# Mutations in a minibinder against the sensor histidine kinase TodS

The target is the sensor histidine kinase TodS from an unclassified Marinobacterium, possibly represented here by a single domain. Its binding site spans helices, a short strand and neighbouring loops, mixing nonpolar patches with charged side chains and exposed backbone.

Target sequence: MTDDTRKPRILIVEDDEFSQDFISGALDTLAEVSIANSGEQALQKLSDTGQLPDLVVVDIVMYAMNGIEITRYIRHDLSEYKIPVFVLSSHADAAMERITYSAGATVVCKKGLSSQALLQRIRGLLDISFNPHS

Starting minibinder, 84 residues: MESKEEIVEKFKEAFKEHLKKYPDLLERFKNPKFGYTFNKAAAMGFLYNYADEVENGELVIKVISEVLKDPKSFEKLVKDVLKQ

Predicted complex (target, then binder):
């Protein structure tokens, strides 16, 4: 039996409870949403290769380098899976964007998007990442 | 109003410039080990950022999304973007 009906999996790495609840609620019907509230929790979830996400969304803040570390882990330790990494950055610094792309991010987006714009991006990335038959 | 062809050409030039700004992203985009799944996600992610900065962003998203979803059109886009 082929499993072509499984929902895509998304891992949200975000420590802000409001953002977690918003993204989870908006995507619940479209994806299996997992939340990691720290880099340590994210790495723990990523160590289970039987449940790897089809898309990772990472919120990076300047003093917490967990998002960069998670991105490097995906690209180094999980390189054969080619998981897209969408990074939300509160810092518009070109140097931070360069570091983030160097770590292996697929796209870096500035925080401050409307809720609708953020969900549109996540939905689009999930669709193109998960739909091998399209 | 811009034609679909003009929208596609402008997008390709913008994406090419984006990849030039981020050499590590360009290196992954060129690497066959990452494959078209990574390339599609990178192009789609850039599309959203690009569309925020142009006047006809909703039309641009619609037009370019169709290109990215069609395997032949996407393969041609990748070749065009990497040519120079």
């Amino acid at each position: 039996m082929t499993d072509d009906t499984r929902k895509p999996r998304i891992l949200i790495v975000e420590d802000d409870e409001f953002s977690q609840d918003f993204i989870s609620g908006a995507l619940d019907t479209l994806a299996e949403v997992s939340i990691a509230n720290s880099g340590e929790q994210a790495l723990q979830k990523l160590s289970d290769t039987g449940q790897l996400p089809d898309l990772v969304v990472v919120d990076i803040v300047m003093y917490a380098m967990n998002g960069i570390e998670i991105t490097r882990y995906i690209r180094h330790d999980l390189s054969e899976y080619k998981i897209p990494v969408f990074v939300l950055s509160s810092h518009a610094d070109a140097a931070m964007e360069r570091i983030t792309y160097s770590a292996g991010a697929t796209v870096v987006c500035k925080k401050g998007l409307s809720s609708q714009a953020l969900l549109q991006r996540i939905r689009g990335l999930l669709d193109i990442s998960f739909n091998p038959h399209s | 109003m811009e034609s679909k062809e003009e929208i596609v050409e402008k997008f390709k030039e913008a994406f090419k410039e984006h990849l030039k700004k981020y050499p590590d992203l360009l290196e992954r985009f060129k690497n066959p080990k990452f494959g078209y799944t990574f390339n599609k996600a990178a192009a789609m992610g850039f599309l959203y950022n690009y569309a925020d900065e142009v006047e006809n962003g909703e039309l641009v998203i619609k037009v370019i999304s169709e290109v990215l979803k069609d395997p032949k059109s996407f393969e041609k886009l990748v070749k065009d973007v990497l040519k120079q």

Each trial mutates the current lead, meaning the best binder so far. All structures and outcomes are computed predictions, and none has been verified by measurement.

## Trial 1: A42S, M44I, G45T

In the predictions, A42S with M44I and G45T appears to compromise binding severely. All three sit in binder helix 3, where M44 rests against target L125 and I128, A42 grazes target T106, and G45 lies near target V107 and L125. The variant cannot be placed reliably. Branched side chains may fit poorly where the helix approaches so closely. The starting design remains the current lead.

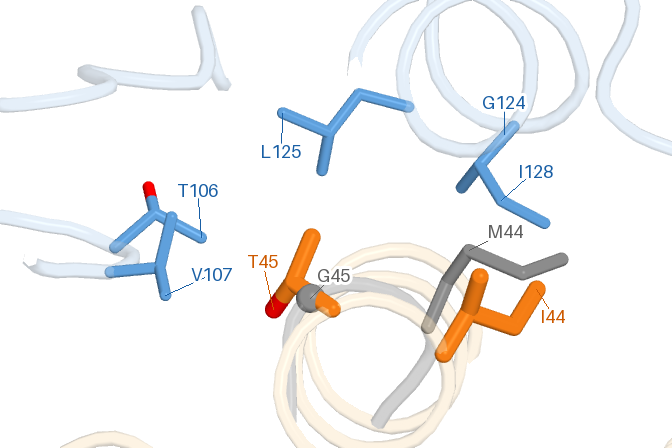
M44I and G45T near target V107, L125 and I128, with old side chains gray, new ones orange and target residues blue. Only one of the repeated predictions is pictured each time, with dashes for its possible hydrogen bonds; the text follows the consensus of the predictions, so the two can differ.

## Trial 2: H18I, D52E, K69L

For H18I with D52E and K69L, the call is weaker predicted binding. Binder H18 originally lies against target Y101, while binder D52 and K69 form salt bridges with target R121 and D127, respectively. No dependable arrangement emerges for the variant, which is discarded. Leucine cannot keep a salt bridge, a plausible but unisolated cost.

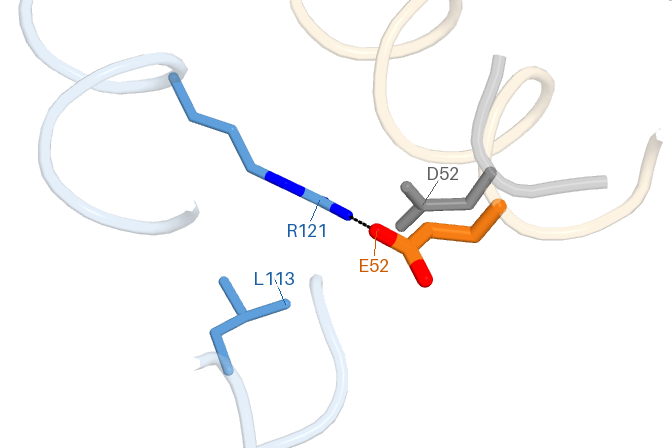
D52E beside target L113 and R121.

## Trial 3: Y22F, N31D

We would call Y22F with N31D neutral for predicted binding. At binder loop position 22, phenylalanine gives up the hydrogen bond to target E97 but still covers target E97, R98 and Y101, suggesting that the ring matters more than the hydroxyl. Loop position 31 has no persistent target contact in either form. The current lead stands.

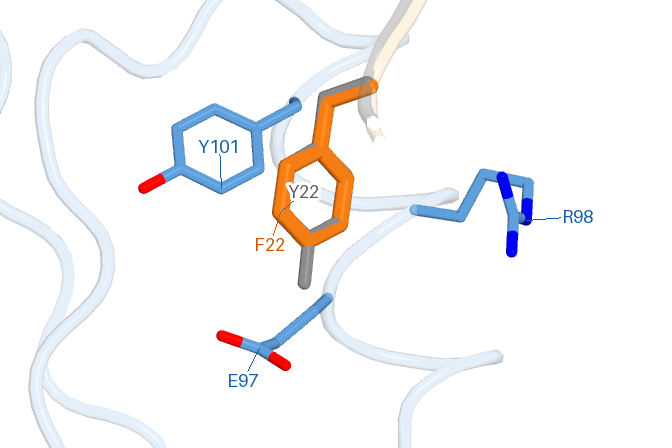
Y22F with target E97, R98 and Y101.

## Trial 4: L25V, Y48R

Our model suggests that L25V with Y48R has little effect on recognition of TodS. In binder helix 2, V25 preserves the contact with target Y101. In helix 3, R48 keeps the packing and backbone hydrogen bond to target R121 but lets go of target Q120. Among other shifts, binder N49 gains a hydrogen bond to target R121, so gains may offset losses. Neither mutation is kept.

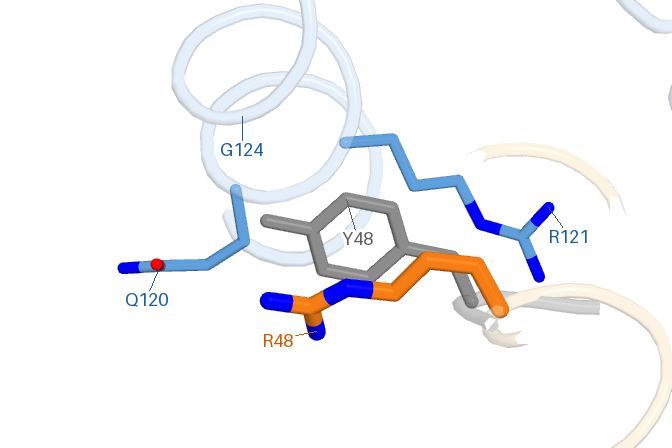
Y48R alongside target Q120, R121 and G124.

## Trial 5: Y22F, D24G, N31D, F34Y

The Y22F, D24G, N31D and F34Y variant is a keeper, predicted to bind better. Binder F22 again loses the hydrogen bond to target E97, G24 in helix 2 loses that to target S102, and loop residue Y34 only skims target R75 and K82, where F34 rested on R75. Binder D31 stays off the interface.

These thinner contacts do not explain the gain. Since Y22F with N31D was neutral, the difference points to D24G, F34Y or both. All four mutations enter the current lead.

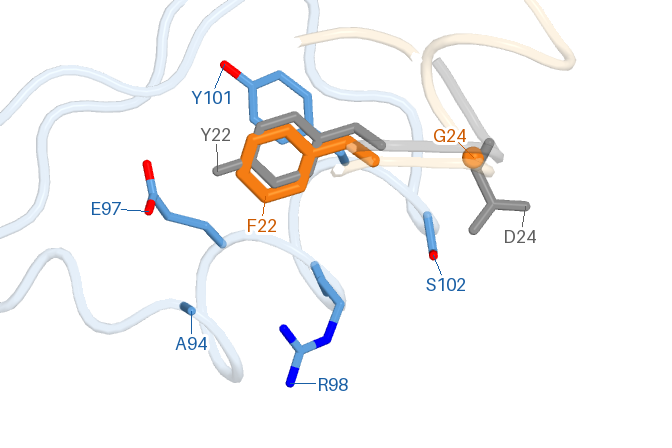
Y22F and D24G near target E97, R98, Y101 and S102.

## Trial 6: R28Y, T37Q, K40Y, D52W

As modelled, combining R28Y, T37Q, K40Y and D52W appears to compromise binding. In binder helix 2, R28 hydrogen-bonds to the backbone of target Y101 and S102; Y28 instead bonds to target H76 and the backbone of S102 and A103. Binder Q37 reaches target K82, and Y40 stays on target I128. Binder W52 trades the salt bridge with target R121 for packing against L113 and A117. The added bulk may not repay that lost charge pair, and the set is discarded.

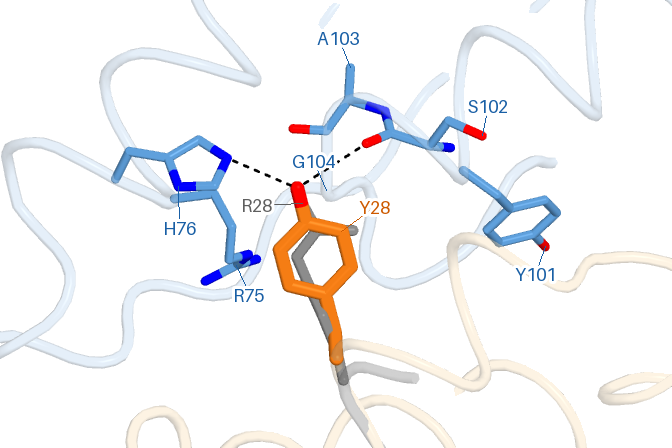
R28Y among target R75, H76, Y101, S102, A103 and G104.

## Trial 7: R28G, I61V, K62E

For R28G with I61V and K62E, the computed verdict is worse. Glycine removes binder R28's hydrogen bonds to the target backbone and its packing against target G104. In binder helix 4, V61 loses a faint contact with target Q120, while position 62 reverses charge without engaging TodS. The cost could arise in either helix, and the current lead is retained.

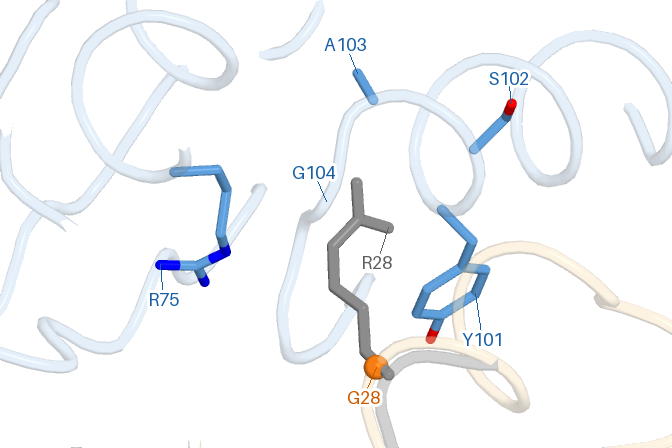
R28G near target R75, Y101, S102 and G104.

## Trial 8: H18L, K40D

We would call H18L with K40D a heavy loss for predicted binding. In the current lead, H18 in helix 1 meets target Y101 and K40 in helix 3 lies along target I128. The variant finds no convincing placement and is dropped. Aspartate lacks lysine's long hydrocarbon stem and may suit that nonpolar neighbour poorly, although losing the histidine ring could also matter.

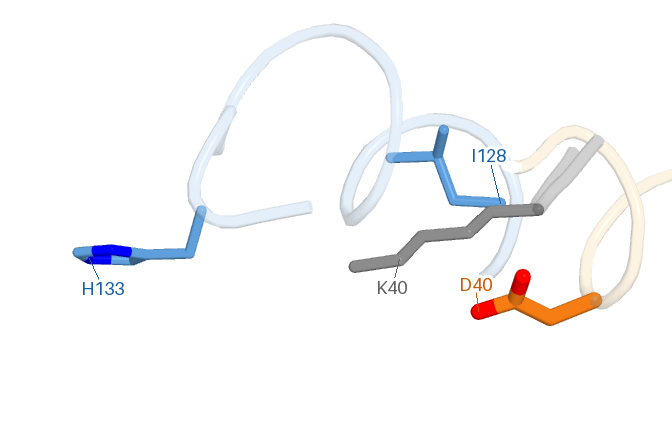
K40D with target I128 and H133.

## Trial 9: F22W, F38D, K40M

Our model suggests that F22W with F38D and K40M greatly hinders recognition of TodS. Beforehand, binder F22 covers target E97, R98 and Y101, binder F38 lightly borders target R75 and G104 to T106, and binder K40 meets target I128. The new complex is too uncertain to read. Tryptophan may be too large, or aspartate may be costly to shield from water. None is carried forward.

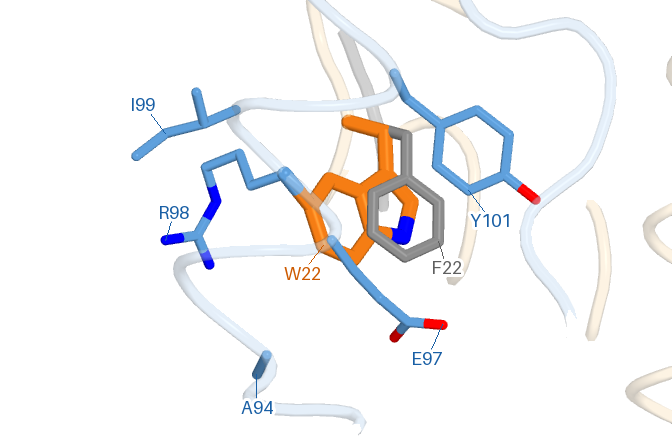
F22W beside target A94, E97, R98 and Y101.

## Trial 10: E13K, K21N

The E13K and K21N variant is kept, with better predicted binding. Both positions lie in binder helix 1: residue 13 has no lasting target contact, and residue 21 only brushes target R98 before and after. Elsewhere, binder Y34 settles against target R75. The local contacts offer no explanation, so the effect may be indirect. Both mutations join the current lead.

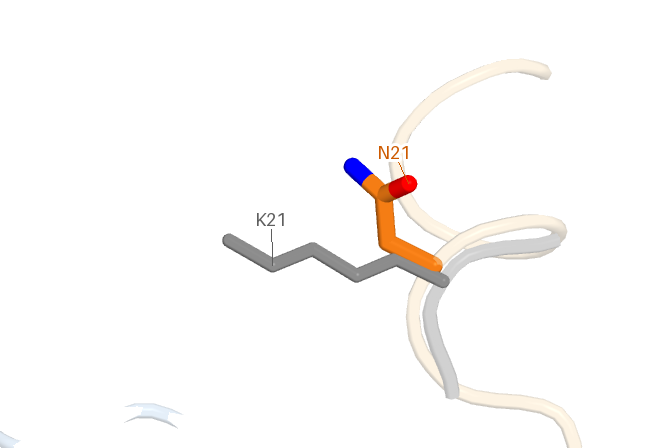
K21N, with no target residue close enough to be drawn.

## Trial 11: G24D, R28Q

In the predictions, G24D with R28Q appears to weaken binding sharply. Binder D24 recovers its hydrogen bond to target S102, but Q28 loses arginine's bonds to the backbone of target Y101 and S102 and only grazes the surface. Binder Y48 also loses its backbone bond to target R121. The restored bond evidently does not rescue this pair, which is rejected.

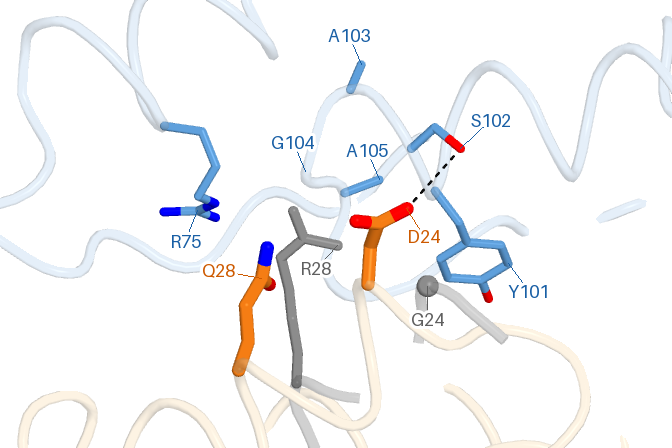
R28Q and G24D near target R75, Y101, S102 and G104.

## Trial 12: K33D, Y34F

For K33D with Y34F, the call is poorer modelled binding. In this binder loop, both K33 and Y34 lean on target Y81. Afterwards, D33 merely skims target K82, while F34 keeps target R75 but exchanges Y81 for K82. Losing the hold on target Y81 is a plausible cause, and the current lead keeps its loop.

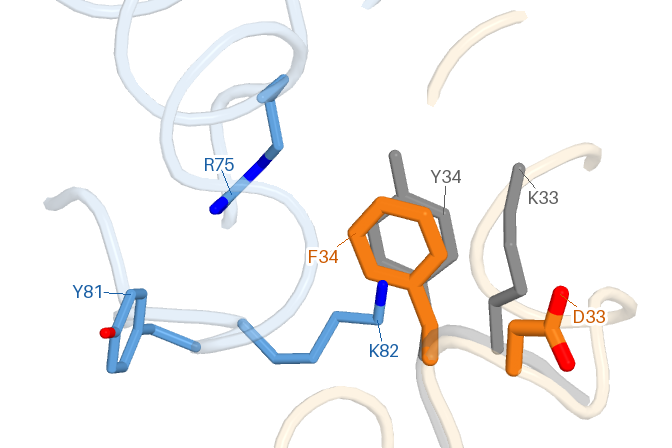
Y34F and K33D with target R75, Y81 and K82.

## Trial 13: K33L, A41K, Y48E

We would call K33L with A41K and Y48E a major setback for predicted binding. In the current lead, K33 touches target Y81, A41 sits against target P84, and Y48 lies over target Q120 and R121. The variant has no trustworthy bound arrangement and is set aside. A long, charged lysine may crowd the space alanine occupies, while glutamate removes an aromatic packing surface.

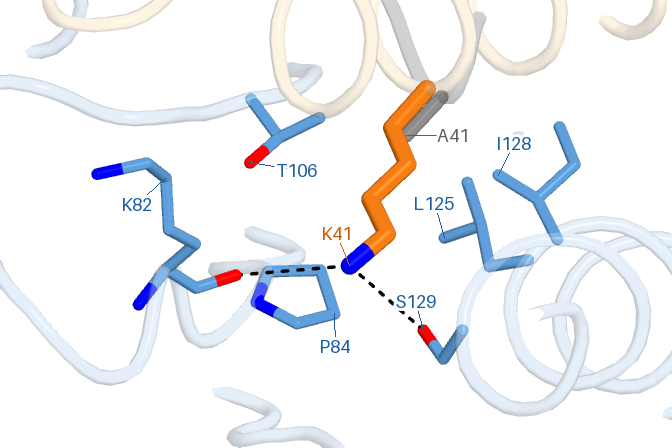
A41K among target K82, P84, T106, L125 and I128.

## Trial 14: F22Y, R28A

Our model suggests that F22Y with R28A strongly hinders recognition of TodS. Binder Y22 regains the hydrogen bond to target E97, whereas A28 loses arginine's contacts with target Y101, S102 and G104. The hydroxyl seemed unimportant in trial 3, which casts suspicion on R28A, though it is not tested alone. The current lead is unchanged.

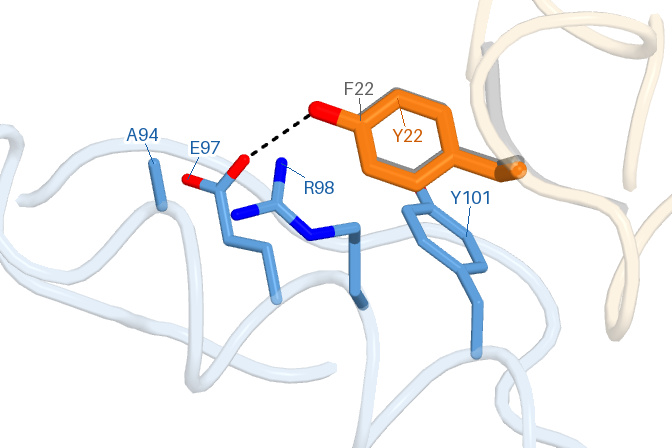
F22Y beside target E97, R98 and Y101.

## Trial 15: H18Y, R28Q, A41Y

The H18Y, R28Q and A41Y variant is dropped, as it is expected to bind far worse. Binder Y18 stays against target Y101 and adds hydrogen bonds to it and E97. Binder Y41 keeps target P84 and bonds to S129, while binder Q28 holds the backbone of target Y101 but releases S102. These contacts do not readily explain the loss; accommodating a large ring at position 41 may introduce strain.

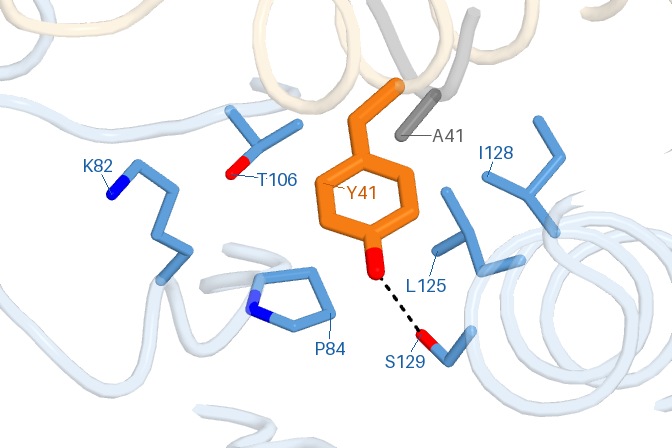
A41Y with target P84, L125, I128 and S129.

## Trial 16: N21K, R28G, L47A

As modelled, N21K with R28G and L47A appears to boost binding greatly. None of the new residues steadily touches TodS: K21 loses a faint contact with target R98, G28 gives up the bonds to the target backbone, and position 47 in helix 3 had no contact to lose. Elsewhere, binder L25 gains target T106 and binder T37 gains target P84 and S129, although Y48 loses its backbone bond to target R121.

The binder may be seating itself differently. R28G also featured in the unfavorable trial 7, so its partners or background probably matter. All three mutations pass into the current lead.

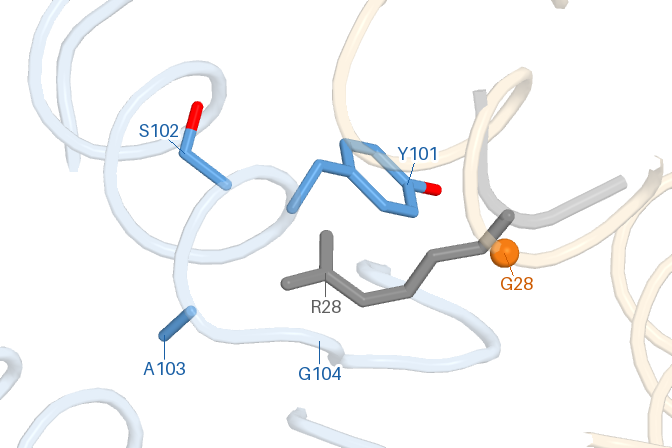
R28G near target Y101, S102, A103 and G104.

## Trial 17: P23Y, L68A

For P23Y with L68A, the computed verdict is far worse. Position 23 in binder helix 2 stays clear of TodS, while A68 in helix 4 loses leucine's contact with target I128. Binder T37 and M44 also part from target P84 and L125, respectively, and K69 loses its salt bridge to target D127. L68 may brace this region, though removing proline could also alter the fold. Neither mutation is adopted.

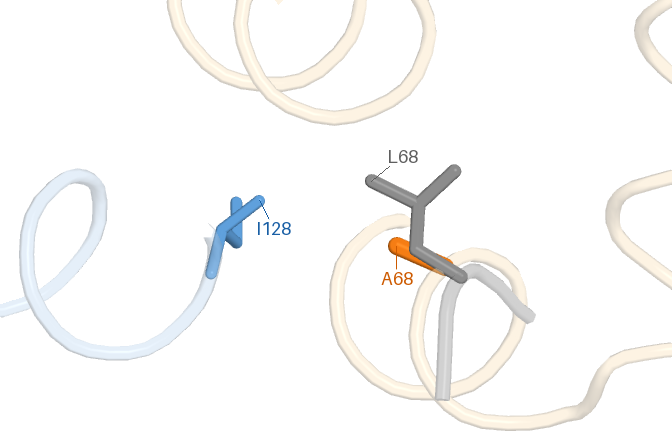
L68A beside target I128.

## Trial 18: F38Y, A41W, D52E, K69Y

We would call F38Y with A41W, D52E and K69Y a large loss for predicted binding. Binder W41 reaches well beyond target P84, to residues including L125, I128 and S129. However, binder Y38 moves from target A105 and T106 to R75, binder E52 keeps the salt bridge to target R121 but loses K111, and binder Y69 forfeits the bridge to target D127. The binder loop also leaves target Y81. Tryptophan may gain its contacts by displacing others, and the set is rejected.

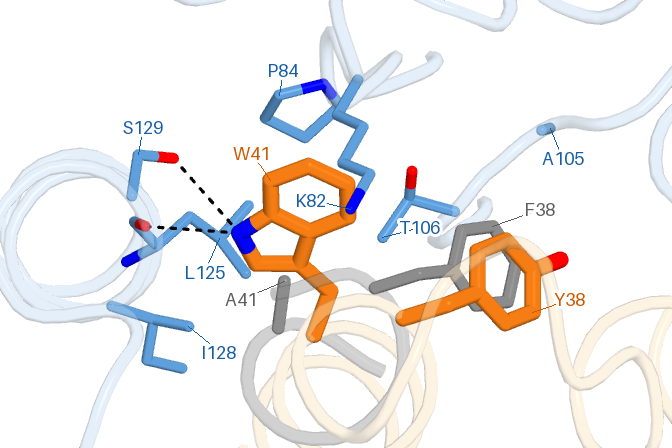
A41W and F38Y among target P84, A105, T106, L125, I128 and S129.

## The final design

The best design is that of trial 16, with a confidently modelled interface and far better predicted binding than the start. It carries E13K, Y22F, D24G, R28G, N31D, F34Y and L47A, with position 21 back to lysine.

Final sequence: MESKEEIVEKFKKAFKEHLKKFPGLLEGFKDPKYGYTFNKAAAMGFAYNYADEVENGELVIKVISEVLKDPKSFEKLVKDVLKQ

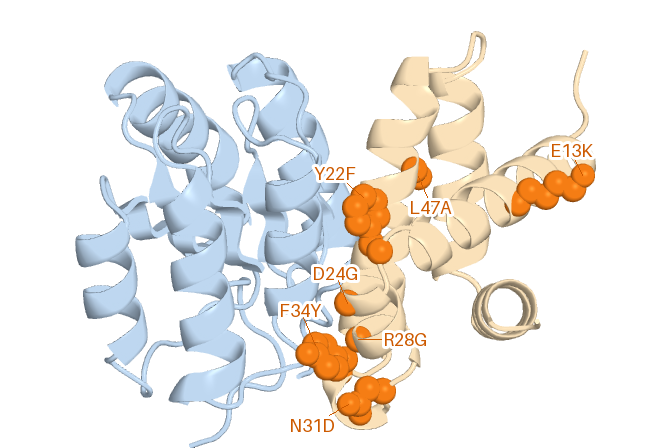
The whole final complex, with the target pale blue, the binder pale orange and side chains that differ from the start as orange spheres.

## What TodS wants from a binder

Because the mutations came in groups, preferences at single positions are inferences. The predictions favor covering target Y101 with histidine at binder position 18, phenylalanine or tyrosine at 22, and an aliphatic residue at 25. In the binder loop, K33 and Y34 suit target Y81.

Along binder helix 3, they favor phenylalanine at 38 against target A105 and T106, and T37 and a small A41 against target P84. Binder K40, M44 and, from helix 4, L68 supply hydrocarbon surface around target I128. Position 48 appears to accept tyrosine or arginine against target R121. Polar contacts complete the interface: binder N49 bonds to target R121 and the V108 backbone, binder D52 pairs with target K111 and R121, and binder K69 pairs with target D127. Glycine can serve at binder positions 24 and 28, though at 28 only in some combinations.

The predictions disfavor sets that enlarge binder position 41, replace H18, put aspartate at 38 or 40, place branched residues at 44 and 45, shorten L68 or disrupt the salt bridges. Extra hydrogen bonds and bulk are no reliable guide to improvement; the predictions favor a fit that preserves these packing and charge contacts together.